The target, bacterial holo-[acyl-carrier-protein] synthase: MIVGMGIDIVEVARVEALWRENPEAFTRRAFTDIEITYCTGRERPAQHLAARFAVKEAALKALGTGWAQGLGLRDVEVLRDEAGKPSLRLLGAAKTRADALGVTATHVSLSHTEHYACATVILEVR

The starting binder, a 119-residue nanobody: QVQLVESGGGLVQPGGSLRLSCAASGSTISFYAMGWYRQAPGEQRESVASMNFLGGTEYADSVKGRFTISRDNAKNTVALQMNSLKPEDTAVYYCHALDLDGTRSSNYWGQGTQVTVSS

Predicted complex (target, then binder):
Amino acid sequence: MIVGMGIDIVEVARVEALWRENPEAFTRRAFTDIEITYCTGRERPAQHLAARFAVKEAALKALGTGWAQGLGLRDVEVLRDEAGKPSLRLLGAAKTRADALGVTATHVSLSHTEHYACATVILEVR
Amino acid sequence: QVQLVESGGGLVQPGGSLRLSCAASGSTISFYAMGWYRQAPGEQRESVASMNFLGGTEYADSVKGRFTISRDNAKNTVALQMNSLKPEDTAVYYCHALDLDGTRSSNYWGQGTQVTVSS
Repeated sequence: MIVGMGIDIVEVARVEALWRENPEAFTRRAFTDIEITYCTGRERPAQHLAARFAVKEAALKALGTGWAQGLGLRDVEVLRDEAGKPSLRLLGAAKTRADALGVTATHVSLSHTEHYACATVILEVR
Repeated sequence: QVQLVESGGGLVQPGGSLRLSCAASGSTISFYAMGWYRQAPGEQRESVASMNFLGGTEYADSVKGRFTISRDNAKNTVALQMNSLKPEDTAVYYCHALDLDGTRSSNYWGQGTQVTVSS
């Protein structure tokens, strides 16, 4: 049973501009060390950062808590499984909220072009 | 660390417009998620509009198409343009800032400004 779903679209240029202006402050507020290491190791880091930002926004929408509930962007971590497929780890307040909803499975898909990144997140109770 | 002061509330007839402003001091709002909330008497405070620090916006269903949130990081301000106002929009409106630094979050609220929609 699906108990939450979210989608988000992010302009790569906005991510690149903010990252260029304040690289350390931007990355520390939104991304975990795992995510930073992966994204900055890519040819075009801004596209990968934007995709992960879109995942985080989609996940927060899927949880349905709004911004005022103390959830942080670093509470949603984008990982890769053994096959290289994106997967989702919920931490801290996001994990607590998901557990309260009875979430037992998460699904994530993301894609990007030179100009845009998008992501969708589905939360399930199995 | 951030202090928020709302202005622009008042009495307006149904169908009218108001523009709320929120001036921030003590810190820049560049990396804050900013929002507007409202609370009518006897009700819980509810989110009206929000904007993440990359400019992505969310609106309550009841205000979509009528309200617009905007921010000006250079002036350290956030605004809410409210059009086609209805009696149901009567509430105290609060500016909200959310700092998502690290694994902690900090909420900051203004004192509120009254909006009354009545004929």

The site combines a hydrophobic patch (target L18, F26, F53 and L73), charged helix residues (R14, R28, R29, E57 and K61) and a loop carrying W67. Numbering runs sequentially along each chain, without an antibody scheme. Every structure here, and every rise or fall in binding, is a computational estimate rather than a measurement. Each variant is compared with its parent, the best design up to that point.

In the binder's CDR2, N52 hydrogen-bonds to target E57, and F53 rests on the hydrophobic patch. If we make N52G and F53Q, do we lose predicted affinity? Yes, it falls, and no reliable pose emerges. Removing a hydrogen bond and putting an amide against greasy side chains could each be costly.

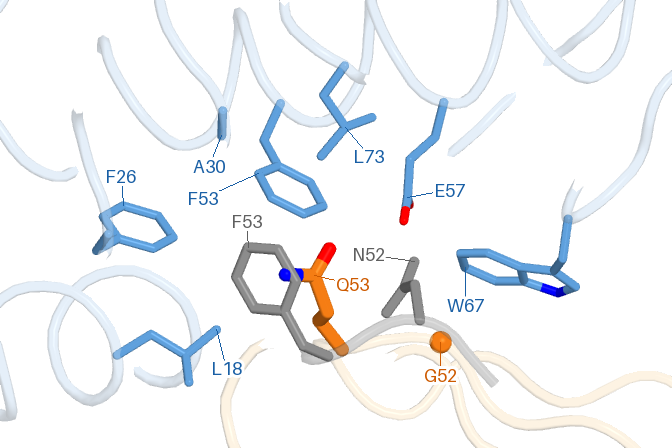
N52G and F53Q near target L18, F26, F53 and E57, with old side chains gray, new ones orange and target residues blue. Each close-up shows one of several predicted models, with close polar atoms joined by dashes; a bond that most other predictions lack is treated as absent in the text.

Binder L54 touches target V15, L18 and F53 and hydrogen-bonds to R14 through its backbone, while G55 only grazes R14. What is the net effect on modelled binding of L54V with G55Q? A gain, so this becomes the parent. V54 keeps the three hydrophobic contacts, and Q55 takes over the backbone bond while also lying against R14. That extra contact may be what helps.

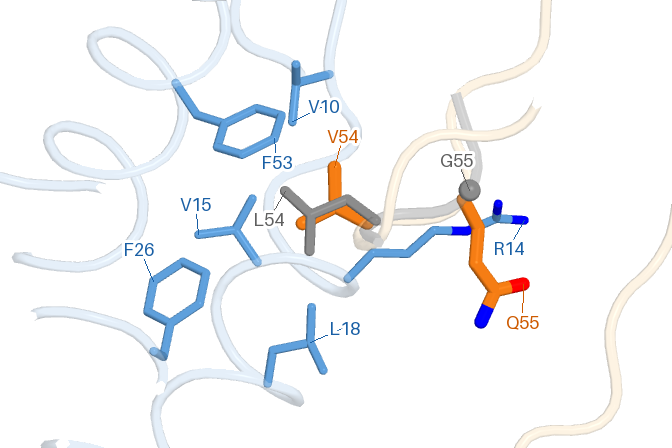
L54V and G55Q beside target R14, V15, L18 and F53.

In CDR3, D99 forms a salt bridge with target R29, and R104 brushes target G72. How's predicted binding affected by D99W and R104G? Very negatively, with no dependable pose. The lost charge pair is the likelier culprit, since R104 made so little contact.

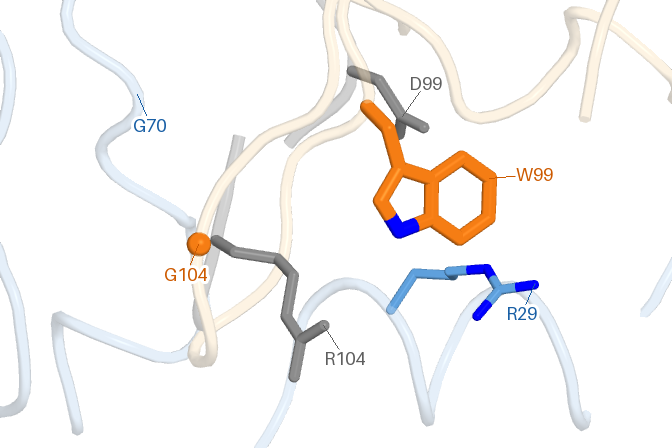
D99W and R104G with target R29 and G70.

Binder F53 sits on the hydrophobic patch, and E58 pairs with target K61 while lying near the like-charged D8. Do F53Y and E58N cost us predicted affinity? Yes, and the model cannot place the binder with confidence. The hydroxyl may be unwelcome among nonpolar residues, and asparagine gives up the salt bridge.

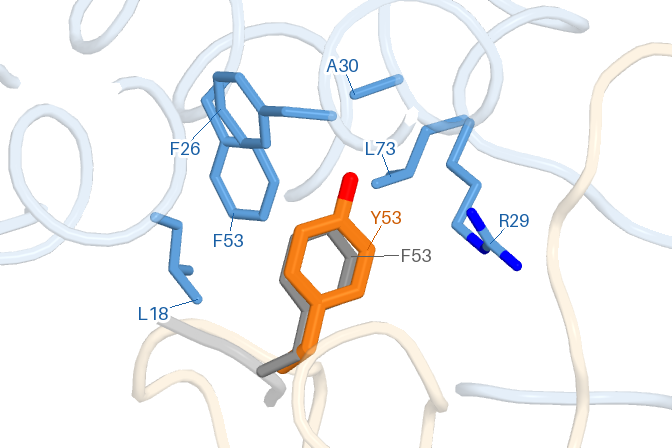
F53Y among target L18, F26, F53 and L73.

V54 contacts target V15, L18 and F53, and Q55 lies along target R14. What is the net effect on computed binding of V54Q with Q55D? A large loss, without a trustworthy pose. Aspartate beside arginine sounds attractive, but it is shorter than glutamine, and the other substitution puts a polar group on a hydrophobic surface.

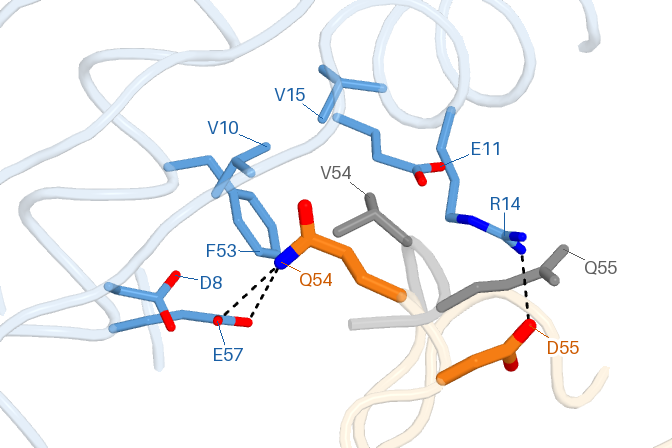
V54Q and Q55D near target V10, R14, V15 and F53.

Binder H96 just reaches target W67, and L100 leans on target L73. How's predicted binding affected by H96L and L100H? Positively, and both are carried forward. L96 settles against target W67 and A68, while H100 keeps the L73 contact and bonds to R29 through its backbone. Elsewhere, binder D101 gains a salt bridge with target R28, and binder S47 a hydrogen bond to W67. Better coverage of the tryptophan plausibly contributes, though the credit cannot be divided.

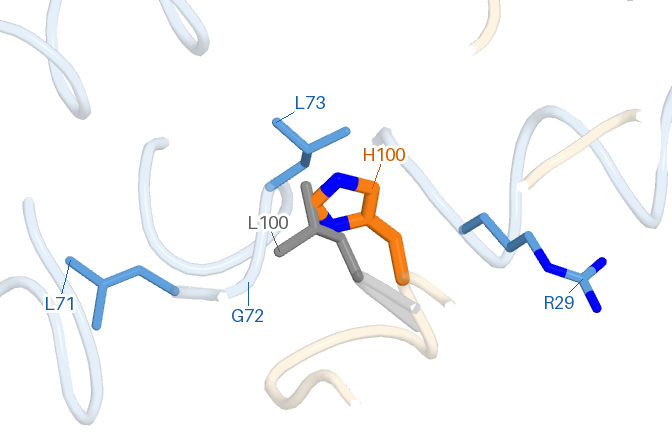
L100H with target R29, L71, G72 and L73.

Binder G35 sits at the edge of target W67, and S50 rests against it. If we make G35A and S50A, does predicted affinity drop? It does. Neither alanine holds a steady contact, the pose moves, and binder Y37 and S47 lose W67. Even small changes seem able to upset the seating around this ring.

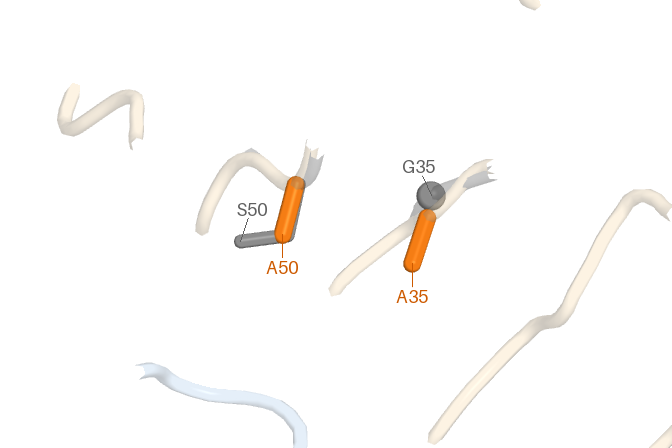
G35A and S50A, with the old binder laid onto the new pose.

E58 bridges to target K61, and H100 contacts target R29 and L73. What is the net effect on modelled binding of E58N with H100W? A large loss. The binder shifts, leaving N58 skimming target G66 and W100 against W67. Asparagine cannot replace the charge pair, and tryptophan may be too bulky for the place histidine occupied.

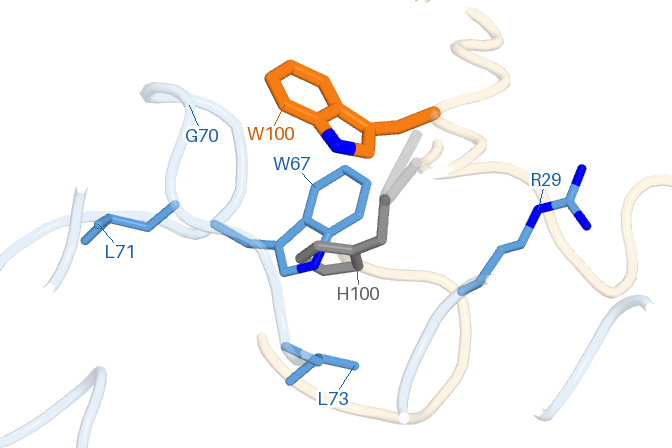
H100W with target R29, W67, G70, L71 and L73.

N52 touches target F53 and E57, and L98 touches target W67 and G70. How's computed binding affected by N52S and L98E? It suffers badly. S52 hydrogen-bonds to E57 and E98 still meets W67, but binder Y37 and S47 lose their hold on the tryptophan. A carboxylate is probably a poor replacement for leucine against that ring.

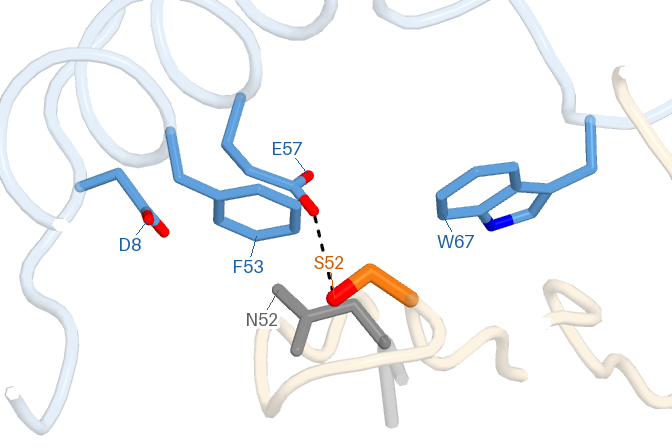
N52S near target D8, F53, E57 and W67.

In CDR1, F31 nestles among target L18, N22, A25, F26 and R29, while V54 in CDR2 touches target V15 and F53. If we make F31Y and V54K, do we lose predicted affinity? Yes, a great deal, and no convincing pose remains. Both add polarity at largely nonpolar contacts, and the lysine may also be repelled by target R14.

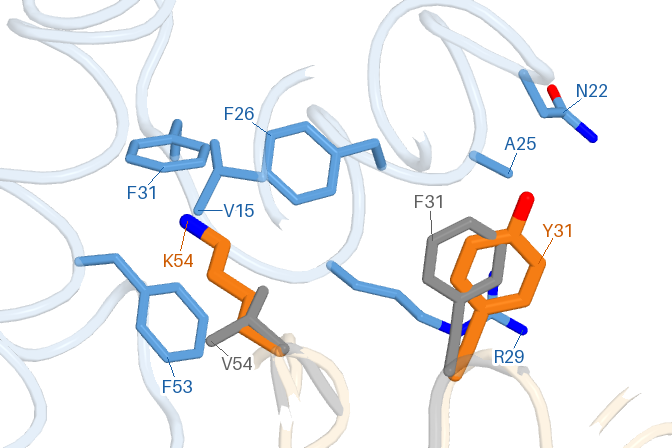
F31Y and V54K, laid onto the parent's pose, near target V15, N22, F26 and F53.

A33 touches target W67, and binder F53 covers the hydrophobic patch. What is the net effect on predicted binding of A33M with F53M? A gain, giving a new parent. M33 stays on W67, M53 keeps target L18, F26 and F53 but not L73, and binder S30 gains a hydrogen bond to target E21. Position 53 evidently need not be aromatic. Methionine is flexible and lacks the polar tip of glutamine or tyrosine, which may be why it fits.

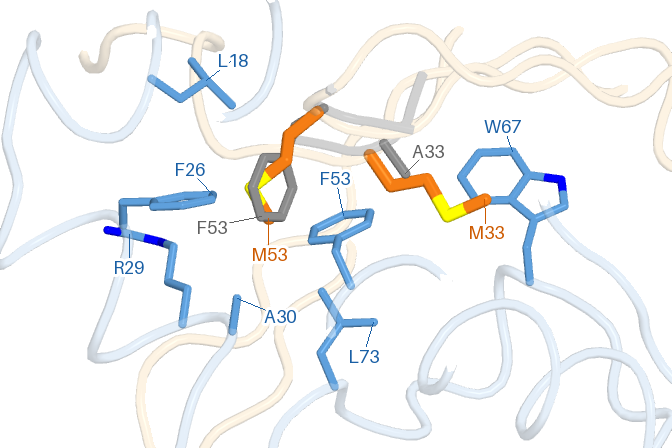
A33M and F53M with target L18, F26, F53 and W67.

F31 now also reaches target E21, and H100 lies along target G70 to G72, hydrogen-bonding to the backbone of G70 and L71. How's modelled binding affected by F31W and H100L? Very negatively. W31 keeps most of its neighbors but loses E21, L100 moves to target W67 and L73, and binder D101 loses a salt bridge with target R29. Leucine's side chain cannot make histidine's hydrogen bonds, and the larger ring at 31 may crowd its niche.

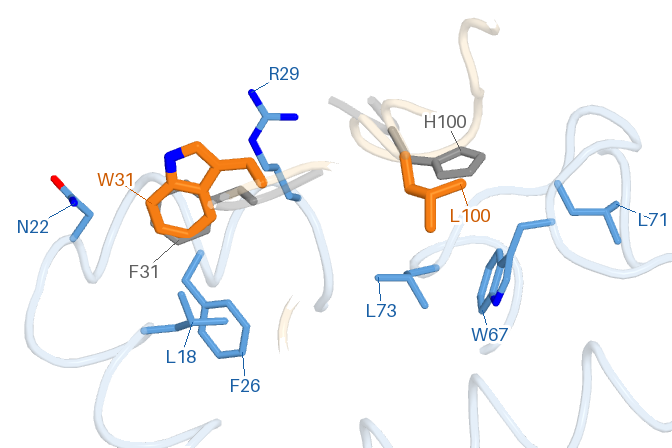
F31W and H100L with target L18, F26, R29, W67 and L73.

Binder M34 makes only glancing contact with target W67, while Q55 lies against target R14 and bonds to it through its backbone. Do M34E and Q55D lower predicted affinity? Yes, sharply. The pose changes, D55 hardly reaches R14, and binder F31 comes away from target L18 and E21. The hoped-for pairing of opposite charges does not appear. Position 34 usually points into a nanobody's core, so a charge there may also disturb CDR1.

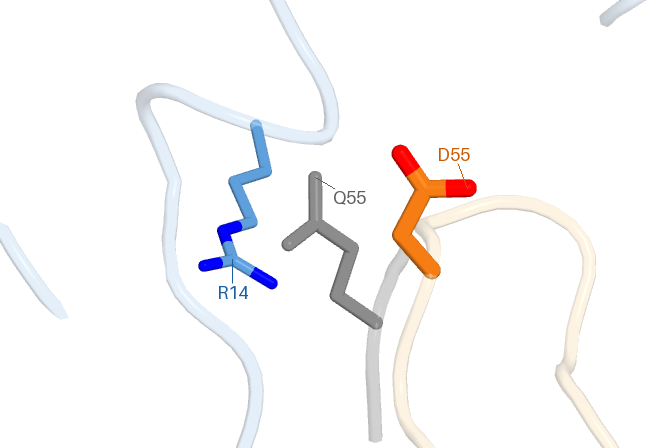
Q55D beside target R14.

Binder T57 has no lasting target contact, and E58 pairs with target K61. What is the net effect on computed binding of T57S with E58R? A gain, and both stay. S57 still makes no steady contact, but R58 forms a salt bridge with target E57 and lies against K61 and W67. The charge reversal probably works because this surface offers partners of both signs, and arginine's long side chain adds packing. The short, neutral asparagine tried earlier could not form either bridge.

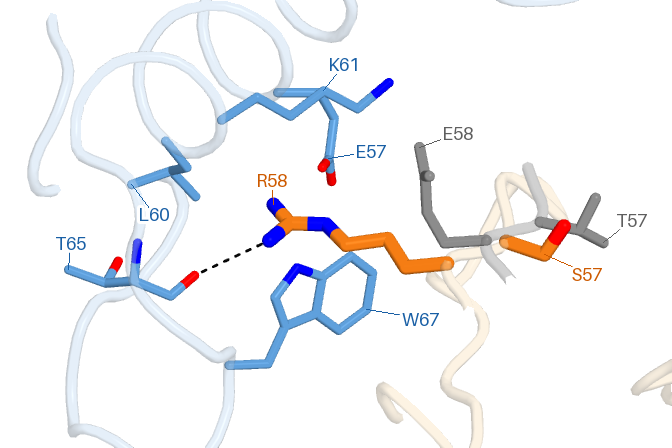
T57S and E58R near target E57, K61 and W67.

F31 spans the target helices from L18 to R29, and V54 now touches target V10, R14, V15 and F53. How's predicted binding affected by F31N and V54L? It falls steeply. The binder shifts and N31 keeps only target A25, while L54 remains well surrounded. Leucine served at 54 in the starting design, so losing the phenyl ring is the likelier cause.

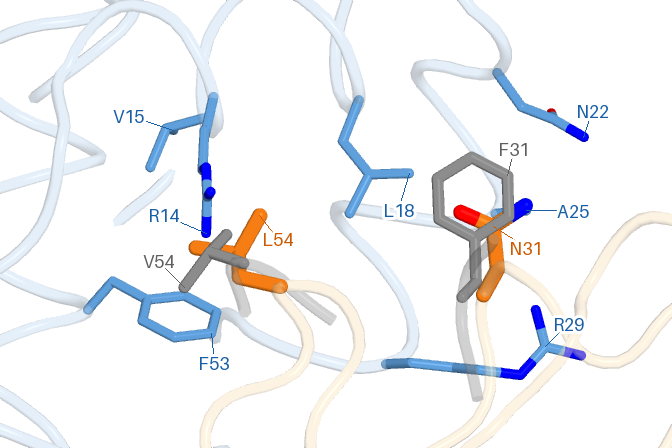
F31N and V54L with target R14, V15, L18, A25 and F53.

D99 forms a salt bridge with target R29, and D101 with both R28 and R29. If we make D99Q and D101Q, do we lose predicted affinity? Yes, heavily. Q99 still hydrogen-bonds to R29, but Q101 scarcely meets it, and binder G102 loses its backbone bond to R28. Neutral amides appear to be poor stand-ins for acids at this arginine pair.

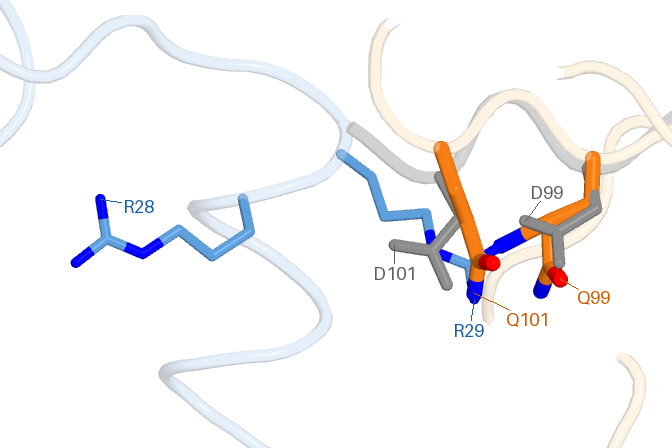
D99Q and D101Q facing target R28 and R29.

The best design is the one that emerged from T57S and E58R, and it also carries A33M, F53M, L54V, G55Q, H96L and L100H. It has a confidently modelled interface and is predicted to bind far better than the starting nanobody.

Its sequence: QVQLVESGGGLVQPGGSLRLSCAASGSTISFYMMGWYRQAPGEQRESVASMNMVQGSRYADSVKGRFTISRDNAKNTVALQMNSLKPEDTAVYYCLALDHDGTRSSNYWGQGTQVTVSS

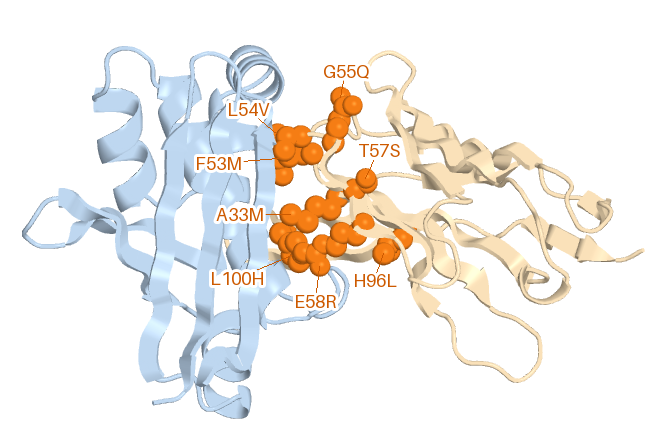
The final complex, with the target pale blue, the binder pale orange and side chains that differ from the start as orange spheres.

What does this target want? Substitutions always came in pairs, so single-position preferences are inferences. The predictions favor a hydrophobic center, with binder F31 against target L18, A25 and F26, M53 on target L18, F26 and F53, and a compact V54 by target V10 and V15. They also favor covering target W67 with nonpolar side chains such as the binder's M33 and L98.

Around that center, they favor well-placed polar groups: acids at binder 99 and 101 for target R28 and R29, arginine at 58 and asparagine at 52 for target E57, glutamine at 55 along target R14, and histidine at 100 for the backbone around target L71. They disfavor polar or charged side chains at 31, 34, 53, 54 and 98, tryptophan at 31 or 100, aspartate at 55, and neutral replacements for the residues that form salt bridges.